User: What surface does this antibody Fv cover on its target, a bacterial XRE family transcriptional regulator?

Target: MAVTYNRDQIRAALAITDPAVSSFLDLQTGNVVSITEGDQSPANQELSVLIMKSYGDRFRYIPGGNPAADDAAVSAWLENEGLT

Starting Fv: VH: EVQLVQSGAEVKKPGASVKVSCKASGYNINFYYMHWVRQAPGQGLEWIGGIDPEDGETFYRRKFQGRVTMTADTSTSTVYMELSSLRSEDTAVYYCARPLKLPTTEFGYWGQGTLVTVSS VL: DVQVTQSPSSLSASVGDRVTITCRSSQSIRRGGGISFFSWYLHKPGKAPQLLIYEISNRASGVPDRFSGSGSGTDFTLTISSLQPEDFATYYCQQSTYRTATFGQGTKVEIK

Predicted complex (target, then binder):
Amino acid sequence: MAVTYNRDQIRAALAITDPAVSSFLDLQTGNVVSITEGDQSPANQELSVLIMKSYGDRFRYIPGGNPAADDAAVSAWLENEGLT
Amino acid sequence: EVQLVQSGAEVKKPGASVKVSCKASGYNINFYYMHWVRQAPGQGLEWIGGIDPEDGETFYRRKFQGRVTMTADTSTSTVYMELSSLRSEDTAVYYCARPLKLPTTEFGYWGQGTLVTVSS
Amino acid sequence: DVQVTQSPSSLSASVGDRVTITCRSSQSIRRGGGISFFSWYLHKPGKAPQLLIYEISNRASGVPDRFSGSGSGTDFTLTISSLQPEDFATYYCQQSTYRTATFGQGTKVEIK
């Protein structure tokens, strides 16, 4: 079965304005994961390393800064990433 | 606070090697590649390459392949760049630089620069 | 390899002028695993470069709102809406991936 992408999570990531947060669509699960600069928790650290080493094949960066992001914004981002 | 502090200026003769250090503080260096950028007198910025400090994987601009070696010592949070077979054209200020955030190579943090002078 | 051509190489302008610097990349901003980013830097002699604009149009922390970035595809622009005396510097554009970077040749902005 193809992975279904979680559109609500993608929309929420597009709307993030905190520059310390970076969000990624995980293509293996269809869910968004986020890392935060300066967060020293083991989970954040392990995820940061995984993203750095697996970027491109598994993770797609979701730019923030669109607090008005709606379903159309999600569709536009997916099309731009070739994930439609 | 992220800080990158580099080793001091170097004067070298053609054919020698130089090794510049960059000590990072205020973050865990395993989370970001460390990059090196130089500027020769009267010239623009030139990206040299970078290193993954966690596993030592390096990626160099083709122009420098075979002459540059980057290493990291995570126990001291220090990255090194060594440039060999120096020529007068290698005279430049060398900077270490870290990305602003993952995943981009858009440099938000810079060392103070290290002048390397190569002269006969 | 990506090539980035920046223009003009230099310009002179007066305080209050609108200044526009352009860059053209040999490769389009790519999607998917080949994600490319576009950024602008300010560089003054004796100082480290300073990131002004990241991800095409986002101002870095502390950067005045007179600086703006725009562009898409292969063509990108930095605009300074009202030039100030402290803006004389050399400006560089950069195209980058998650691991690599290519700088433009630079634009020296001189205040009349």
């Amino acid at each position: 079965m193809a992975v279904t992408y979680n559109r609500d999570q993608i929309r929420a990531a597009l709307a993030i304005t905190d520059p310390a947060v970076s969000s990624f669509l995980d293509l293996q699960t269809g869910n968004v994961v986020s890392i935060t600069e300066g967060d020293q928790s083991p989970a954040n650290q392990e995820l940061s390393v995984l993203i750095m080493k697996s970027y491109g094949d598994r993770f797609r960066y979701i730019p923030g800064g669109n607090p008005a992001a709606d379903d159309a914004a999600v569709s536009a981002w997916l099309e731009n990433e070739g994930l439609t | 606070e992220v800080q990158l502090v580099q080793s001091g200026a170097e004067v070298k003769k053609p054919g020698a090697s130089v090794k510049v250090s960059c000590k990072a503080s205020g973050y865990n260096i395993n989370f970001y590649y460390m990059h090196w950028v130089r500027q020769a007198p009267g010239q623009g910025l030139e990206w040299i390459g970078g290193i993954d400090p966690e596993d030592g994987e390096t990626f160099y601009r083709r122009k420098f392949q075979g002459r540059v070696t980057m290493t990291a010592d995570t126990s001291t949070s220090t990255v090194y760049m060594e440039l060999s077979s120096l020529r007068s054209e290698d005279t430049a200020v060398y900077y270490c630089a870290r990305p602003l955030k993952l995943p981009t190579t858009e440099f938000g943090y810079w060392g103070q620069g290290t002048l390397v002078t190569v002269s006969s | 390899d990506v090539q980035v051509t920046q223009s003009p190489s230099s310009l002179s302008a007066s305080v209050g002028d609108r200044v526009t610097i352009t860059c053209r990349s040999s490769q389009s901003i790519r999607r998917g695993g080949g994600i490319s980013f576009f950024s602008w830097y300010l560089h003054k002699p004796g100082k480290a470069p300073q990131l002004l604009i990241y991800e095409i149009s986002n101002r870095a922390s502390g950067v005045p709102d007179r600086f703006s970035g725009s562009g898409s595809g292969t063509d990108f622009t930095l605009t300074i809406s009202s030039l100030q005396p402290e803006d004389f510097a050399t400006y560089y554009c950069q195209q980058s991936t998650y691991r690599t970077a290519t700088f433009g040749q630079g634009t020296k902005v001189e205040i009349k």

Model: It covers a helix carrying target Q45, M52 and K53, plus neighbouring strands and loops bearing F24, E37, Y55 and Y61. Every structure and outcome here is computed, with no binding measurements behind it. HC and LC mark the binder's heavy and light chains, each numbered sequentially; residues without a chain label are the target's. Each mutant is compared with the parent, the best design so far.

User: What happens with HC F31N plus HC R98H?

Model: HC F31 rests against Q45, S48 and V49, while HC R98 forms a salt bridge with E37. Predicted binding is about unchanged, so the parent stays. The asparagine keeps only S48 and the histidine has no steady partner, suggesting that the lost contacts are dispensable.

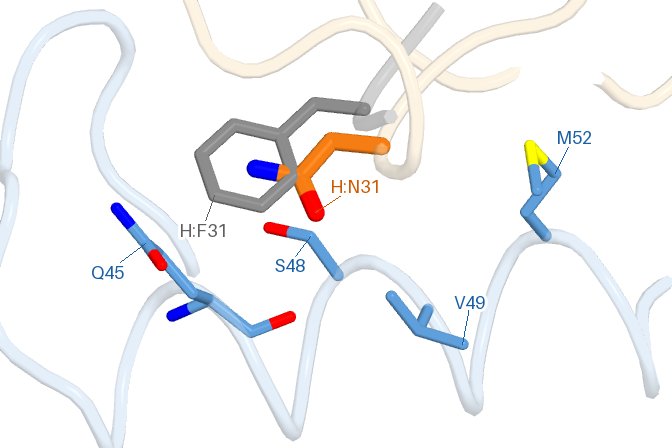
HC F31N beside Q45, S48, V49 and M52, with the old side chain gray, the new one orange and target residues blue. In every panel, a dashed line is a polar contact in that particular model; the text counts only contacts that most of the models share.

User: And HC D52E with HC L102Y?

Model: HC D52 pairs with K53; HC L102 touches I35 and S48, its backbone hydrogen-bonding to S22. This mutant is predicted to diminish binding and is dropped. The glutamate trades the salt bridge for contact with M52. The tyrosine keeps the S22 bond, meets F24, I51 and M52, and bonds to M52's backbone. Either the lost charge pair or the added bulk could be responsible.

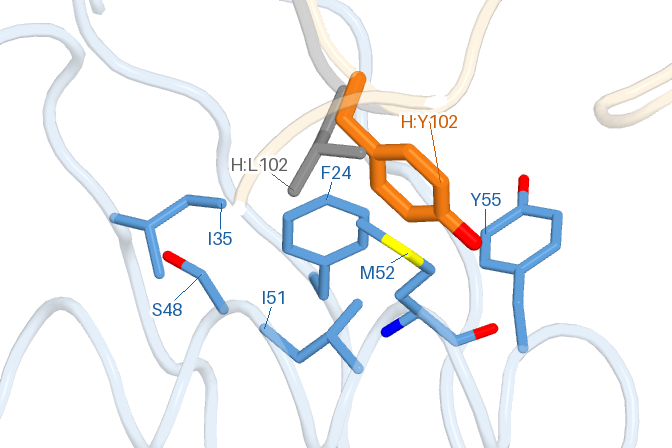
HC L102Y among F24, I35, S48, I51 and M52.

User: What about HC P103L?

Model: This CDR-H3 proline lies against the rings of F24, Y55 and Y61. Leucine leaves modelled binding much the same and is not kept. It contacts I51, M52 and Y55, apparently exchanging one hydrophobic patch for a comparable one.

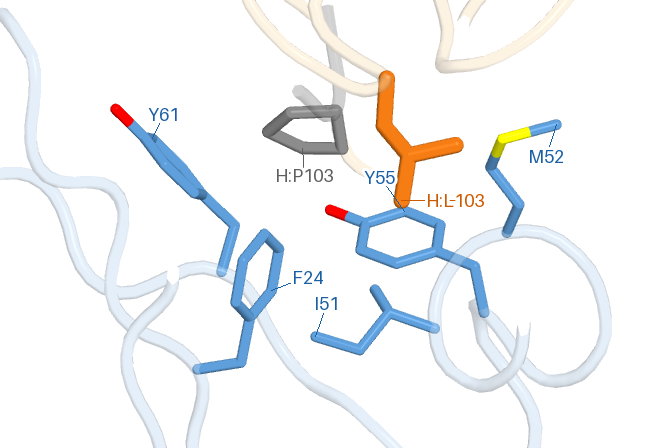
HC P103L with F24, I51, M52, Y55 and Y61.

User: Does LC Y54N matter?

Model: This framework tyrosine only grazes P19. No real change in binding is predicted, and the parent stands. Asparagine makes no lasting contact, but there is probably little to lose here.

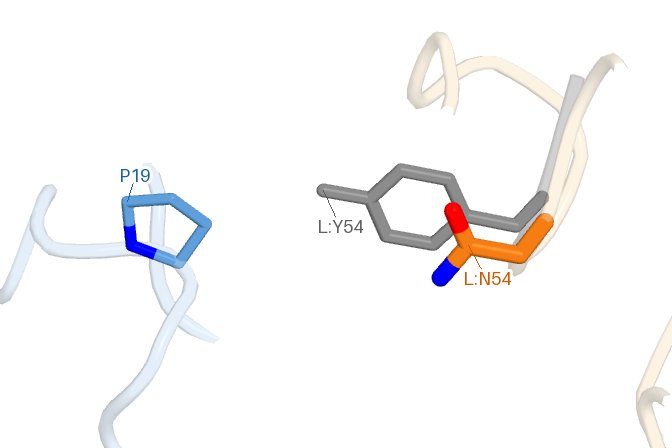
LC Y54N near P19.

User: What does the charge reversal HC E54K do?

Model: HC E54, in CDR-H2, makes a salt bridge with K53. Computed binding holds level, so the glutamate stays. The lysine merely brushes V49, while HC E57 picks up a bridge to K53, which may compensate.

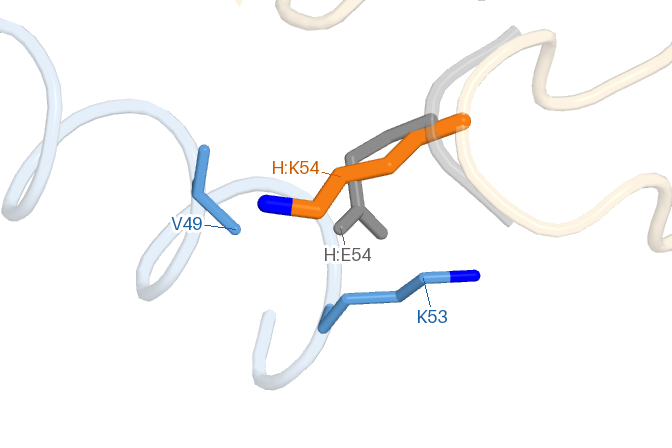
HC E54K near V49 and K53.

User: How about HC K101R with LC I35F?

Model: HC K101 lies against Y61 and hydrogen-bonds to it; LC I35 leans on Y55. Together the edits are predicted to diminish binding, and neither is kept. Arginine bonds to P19's backbone instead of Y61, and phenylalanine only skims Y55 and E81. Loosening the hold on either target tyrosine could explain the result.

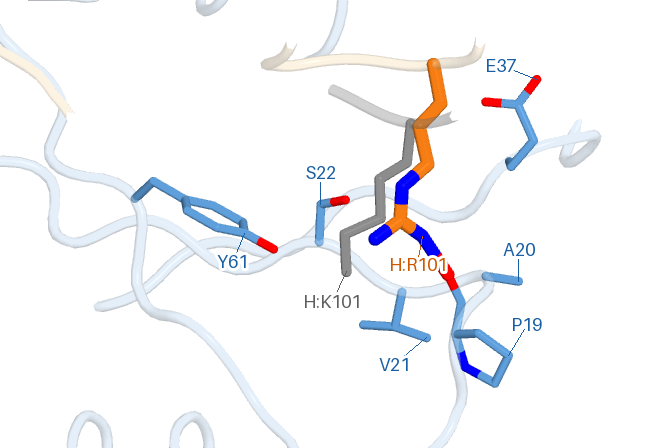
HC K101R with P19, S22, E37 and Y61.

User: And HC F31H alone?

Model: The phenylalanine covers Q45, S48 and V49 on the helix. The edit is neutral for predicted binding and is left behind. Histidine retains Q45 and S48, again suggesting that the V49 contact adds little.

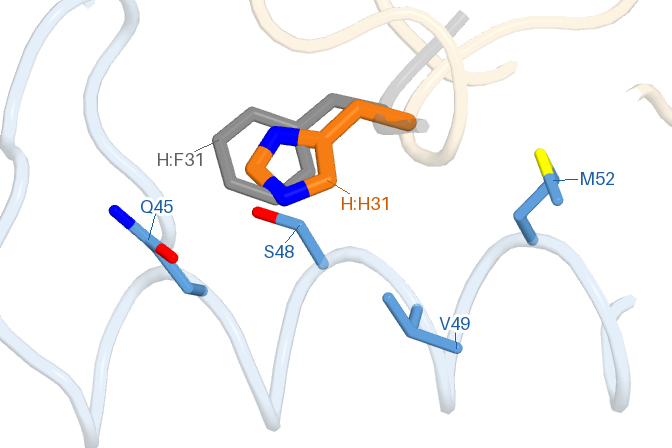
HC F31H beside Q45, S48, V49 and M52.

User: What comes of LC Y98W?

Model: This CDR-L3 tyrosine sits against Y55. Binding is expected to stay about the same, so the parent remains. Tryptophan also meets Y55, and its larger ring finds no new partner.

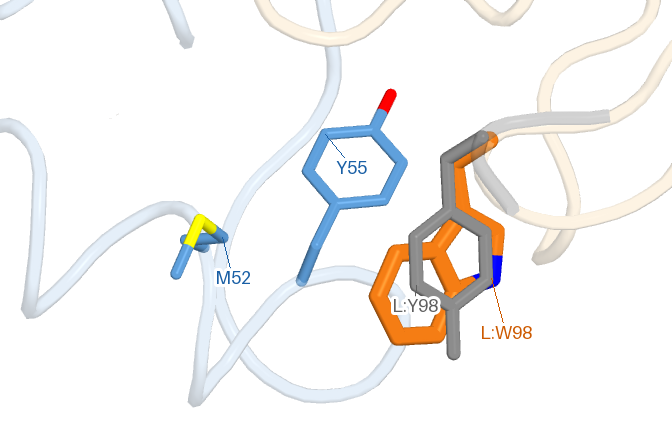
LC Y98W with M52 and Y55.

User: How does HC P103V fare?

Model: The proline touches F24, Y55 and Y61. Valine is predicted to boost binding, and this mutant becomes the parent. Valine keeps F24 and Y55, while HC L102 gains I51 and HC T104 gains Y61. Since leucine brings no benefit here, a compact branched side chain may let the loop settle better.

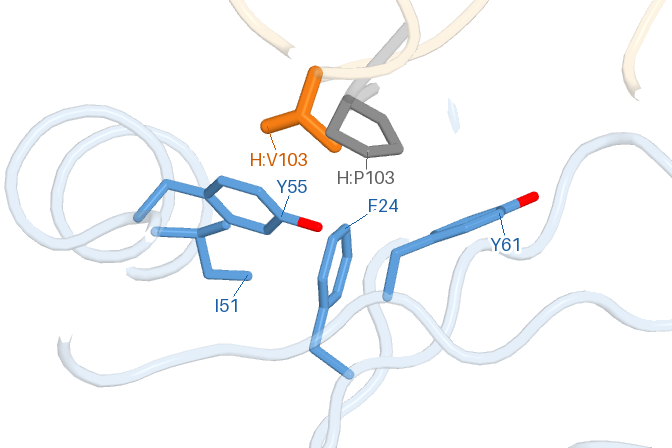
HC P103V among F24, I51, Y55 and Y61.

User: What about HC L102T?

Model: In this parent, the leucine nestles among I35, S48, I51 and M52, with a backbone hydrogen bond to E37. The edit is predicted to diminish binding, so leucine stays. Threonine reaches only M52, and HC T104 loses Y61. Threonine is probably too short and polar for this largely hydrophobic patch.

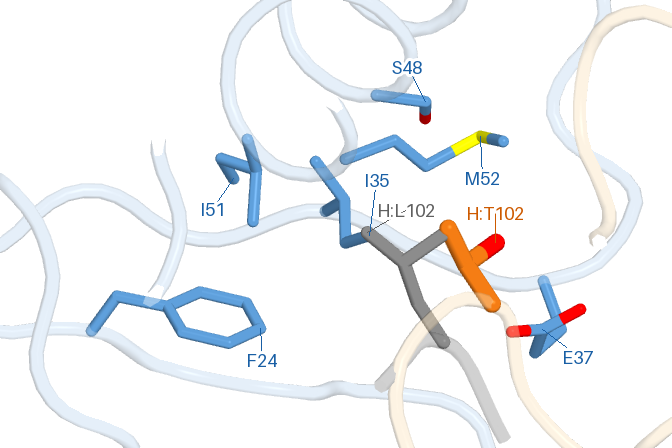
HC L102T among I35, E37, S48, I51 and M52.

User: And HC K101Y together with HC L102M?

Model: The lysine hydrogen-bonds to Y61 and P19's backbone; the leucine contacts I35, E37, S48, I51 and M52. The pair is predicted to diminish binding sharply and is discarded. The mutant cannot be placed reliably on the target, so contacts cannot explain the loss or assign it to either edit.

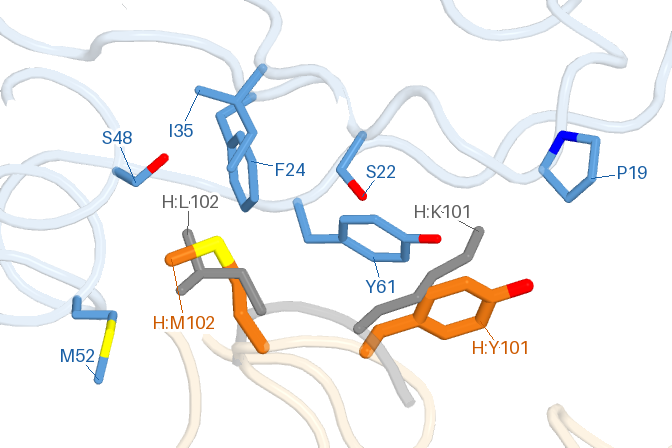
HC L102M and HC K101Y with P19, I35, S48, M52 and Y61.

User: What does LC N58K do?

Model: This CDR-L2 asparagine has no consistent contact with the target. Lysine is predicted to boost binding and joins HC P103V in the parent. It hydrogen-bonds to G64's backbone, likely because its longer side chain reaches a loop that asparagine cannot.

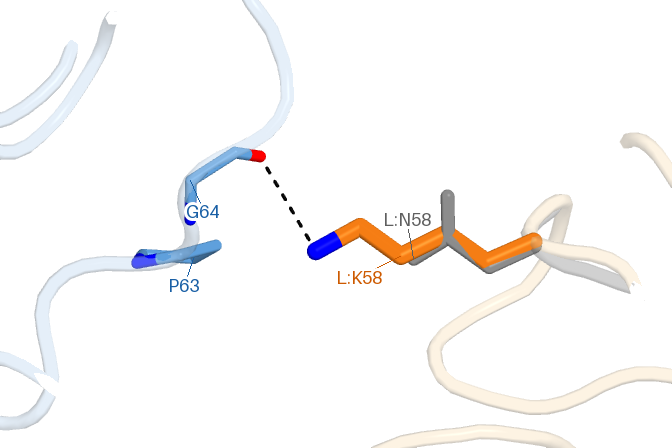
LC N58K near P63 and G64.

User: How about HC K101T?

Model: The lysine lies along E37 and bonds to Y61 and P19's backbone. Replacing it is predicted to diminish binding greatly, so it stays. Threonine scarcely reaches S22 and Y61, and HC L102 loses its backbone bond to E37, although HC R98 gains a salt bridge there. Lysine's reach and amino tip seem to anchor the loop.

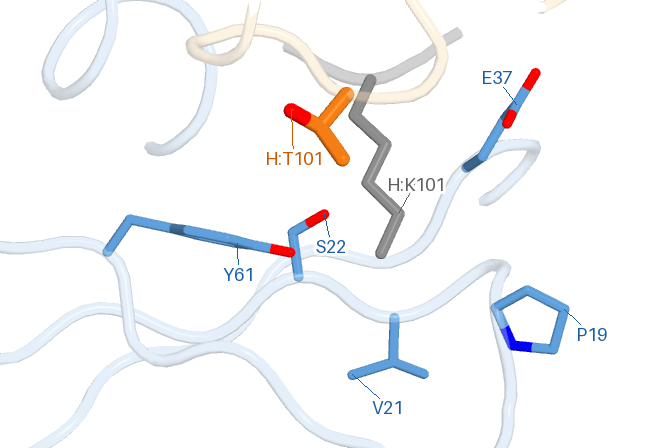
HC K101T with P19, S22, E37 and Y61.

User: What happens with HC F31Y plus LC E55F?

Model: HC F31 now touches Q45 and V49; LC E55 contacts Y61 and hydrogen-bonds to it. This combination is predicted to diminish binding steeply and is set aside. The tyrosine adds a bond to Q45. The new phenylalanine still touches Y61, but Y61 loses its hydrogen bonds to both that position and HC K101. That loss is the likelier cause, though neither edit is tested alone.

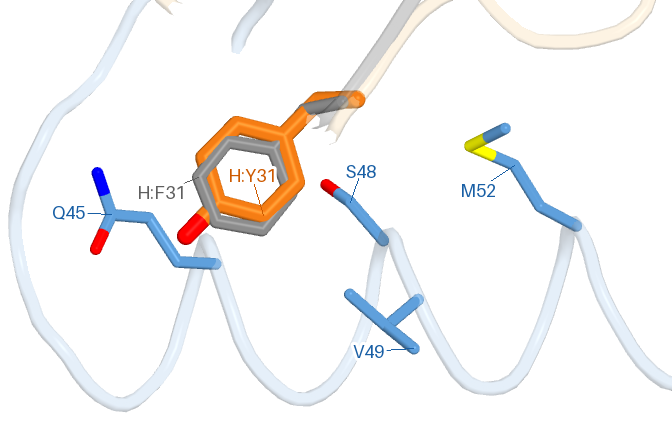
HC F31Y beside Q45, S48, V49 and M52.

User: And LC Y98V?

Model: The tyrosine's partner is Y55. Predicted binding hardly moves, and the parent is retained. Valine still touches Y55, while HC T104 loses Y61. An aromatic ring appears unnecessary at this position.

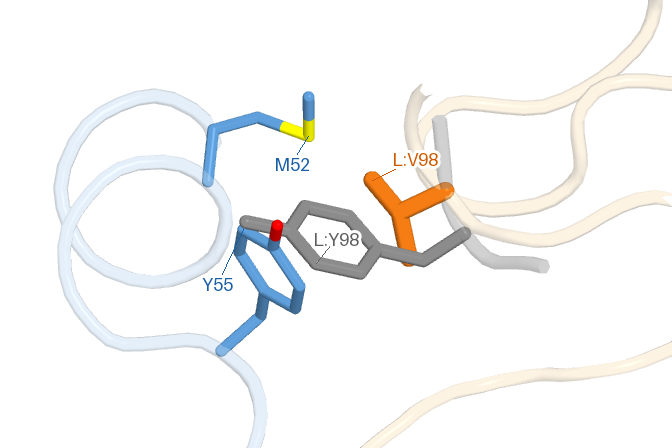
LC Y98V with M52 and Y55.

User: What about HC F31L with LC Y98R?

Model: HC F31 rests on Q45 and V49, and LC Y98 on Y55. The two edits are predicted to boost binding, and both enter the parent. Leucine keeps Q45, which gains a hydrogen bond from HC N28. Arginine keeps Y55 and bonds to M52's backbone. HC E54 also settles against K53, while HC T104 loses Y61. The new hydrogen bonds may explain the gain, but neither edit can be credited separately.

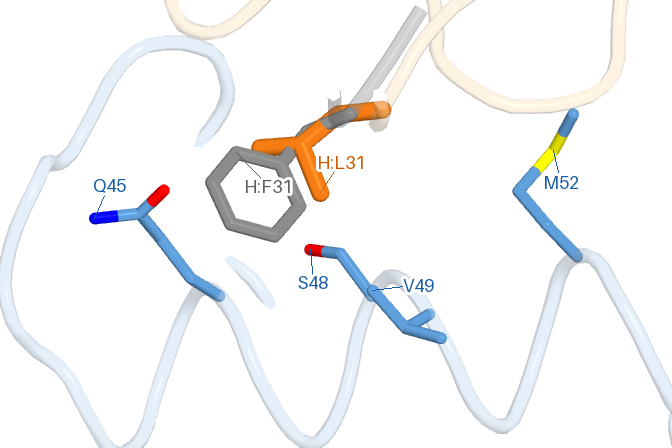
HC F31L beside Q45, S48, V49 and M52.

User: Which design is best overall?

Model: The one combining HC F31L, HC P103V, LC N58K and LC Y98R. Together these are predicted to boost binding greatly over the start, with a confidently modelled interface.

Its sequence: VH: EVQLVQSGAEVKKPGASVKVSCKASGYNINLYYMHWVRQAPGQGLEWIGGIDPEDGETFYRRKFQGRVTMTADTSTSTVYMELSSLRSEDTAVYYCARPLKLVTTEFGYWGQGTLVTVSS VL: DVQVTQSPSSLSASVGDRVTITCRSSQSIRRGGGISFFSWYLHKPGKAPQLLIYEISKRASGVPDRFSGSGSGTDFTLTISSLQPEDFATYYCQQSTRRTATFGQGTKVEIK

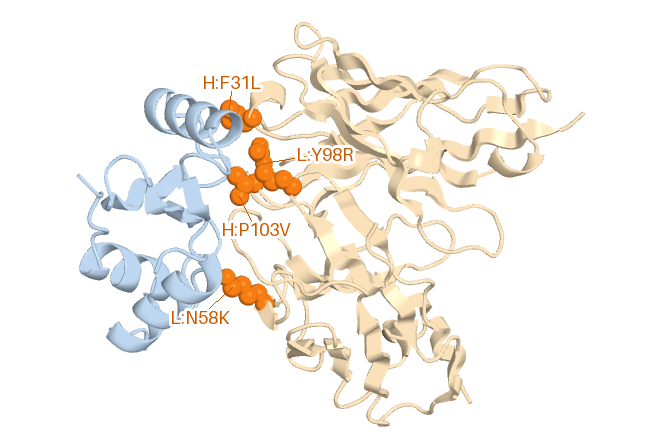
The whole final complex, with the target pale blue, the binder pale orange and side chains that differ from the start as orange spheres.

User: What does this target want from a binder?

Model: The predictions favor a CDR-H3 core: lysine at HC 101 bonding to Y61 and P19's backbone, leucine at HC 102 against I35, I51 and M52, and compact valine at HC 103 among the target's aromatic rings. They also appear to favor keeping LC E55 bonded to Y61, LC I35 against Y55, and acidic CDR-H2 residues around K53, although HC E54 alone is replaceable.

Around that core, they favor long hydrogen-bond donors that reach the target's backbone: lysine at LC 58 and possibly arginine at LC 98. HC 31 and LC 98 each tolerate several side chains.

They argue against threonine at HC 101 or HC 102. Less certainly, because the evidence comes from paired edits, they disfavor bulkier residues at those positions and changes that strip Y61 of its hydrogen bonds.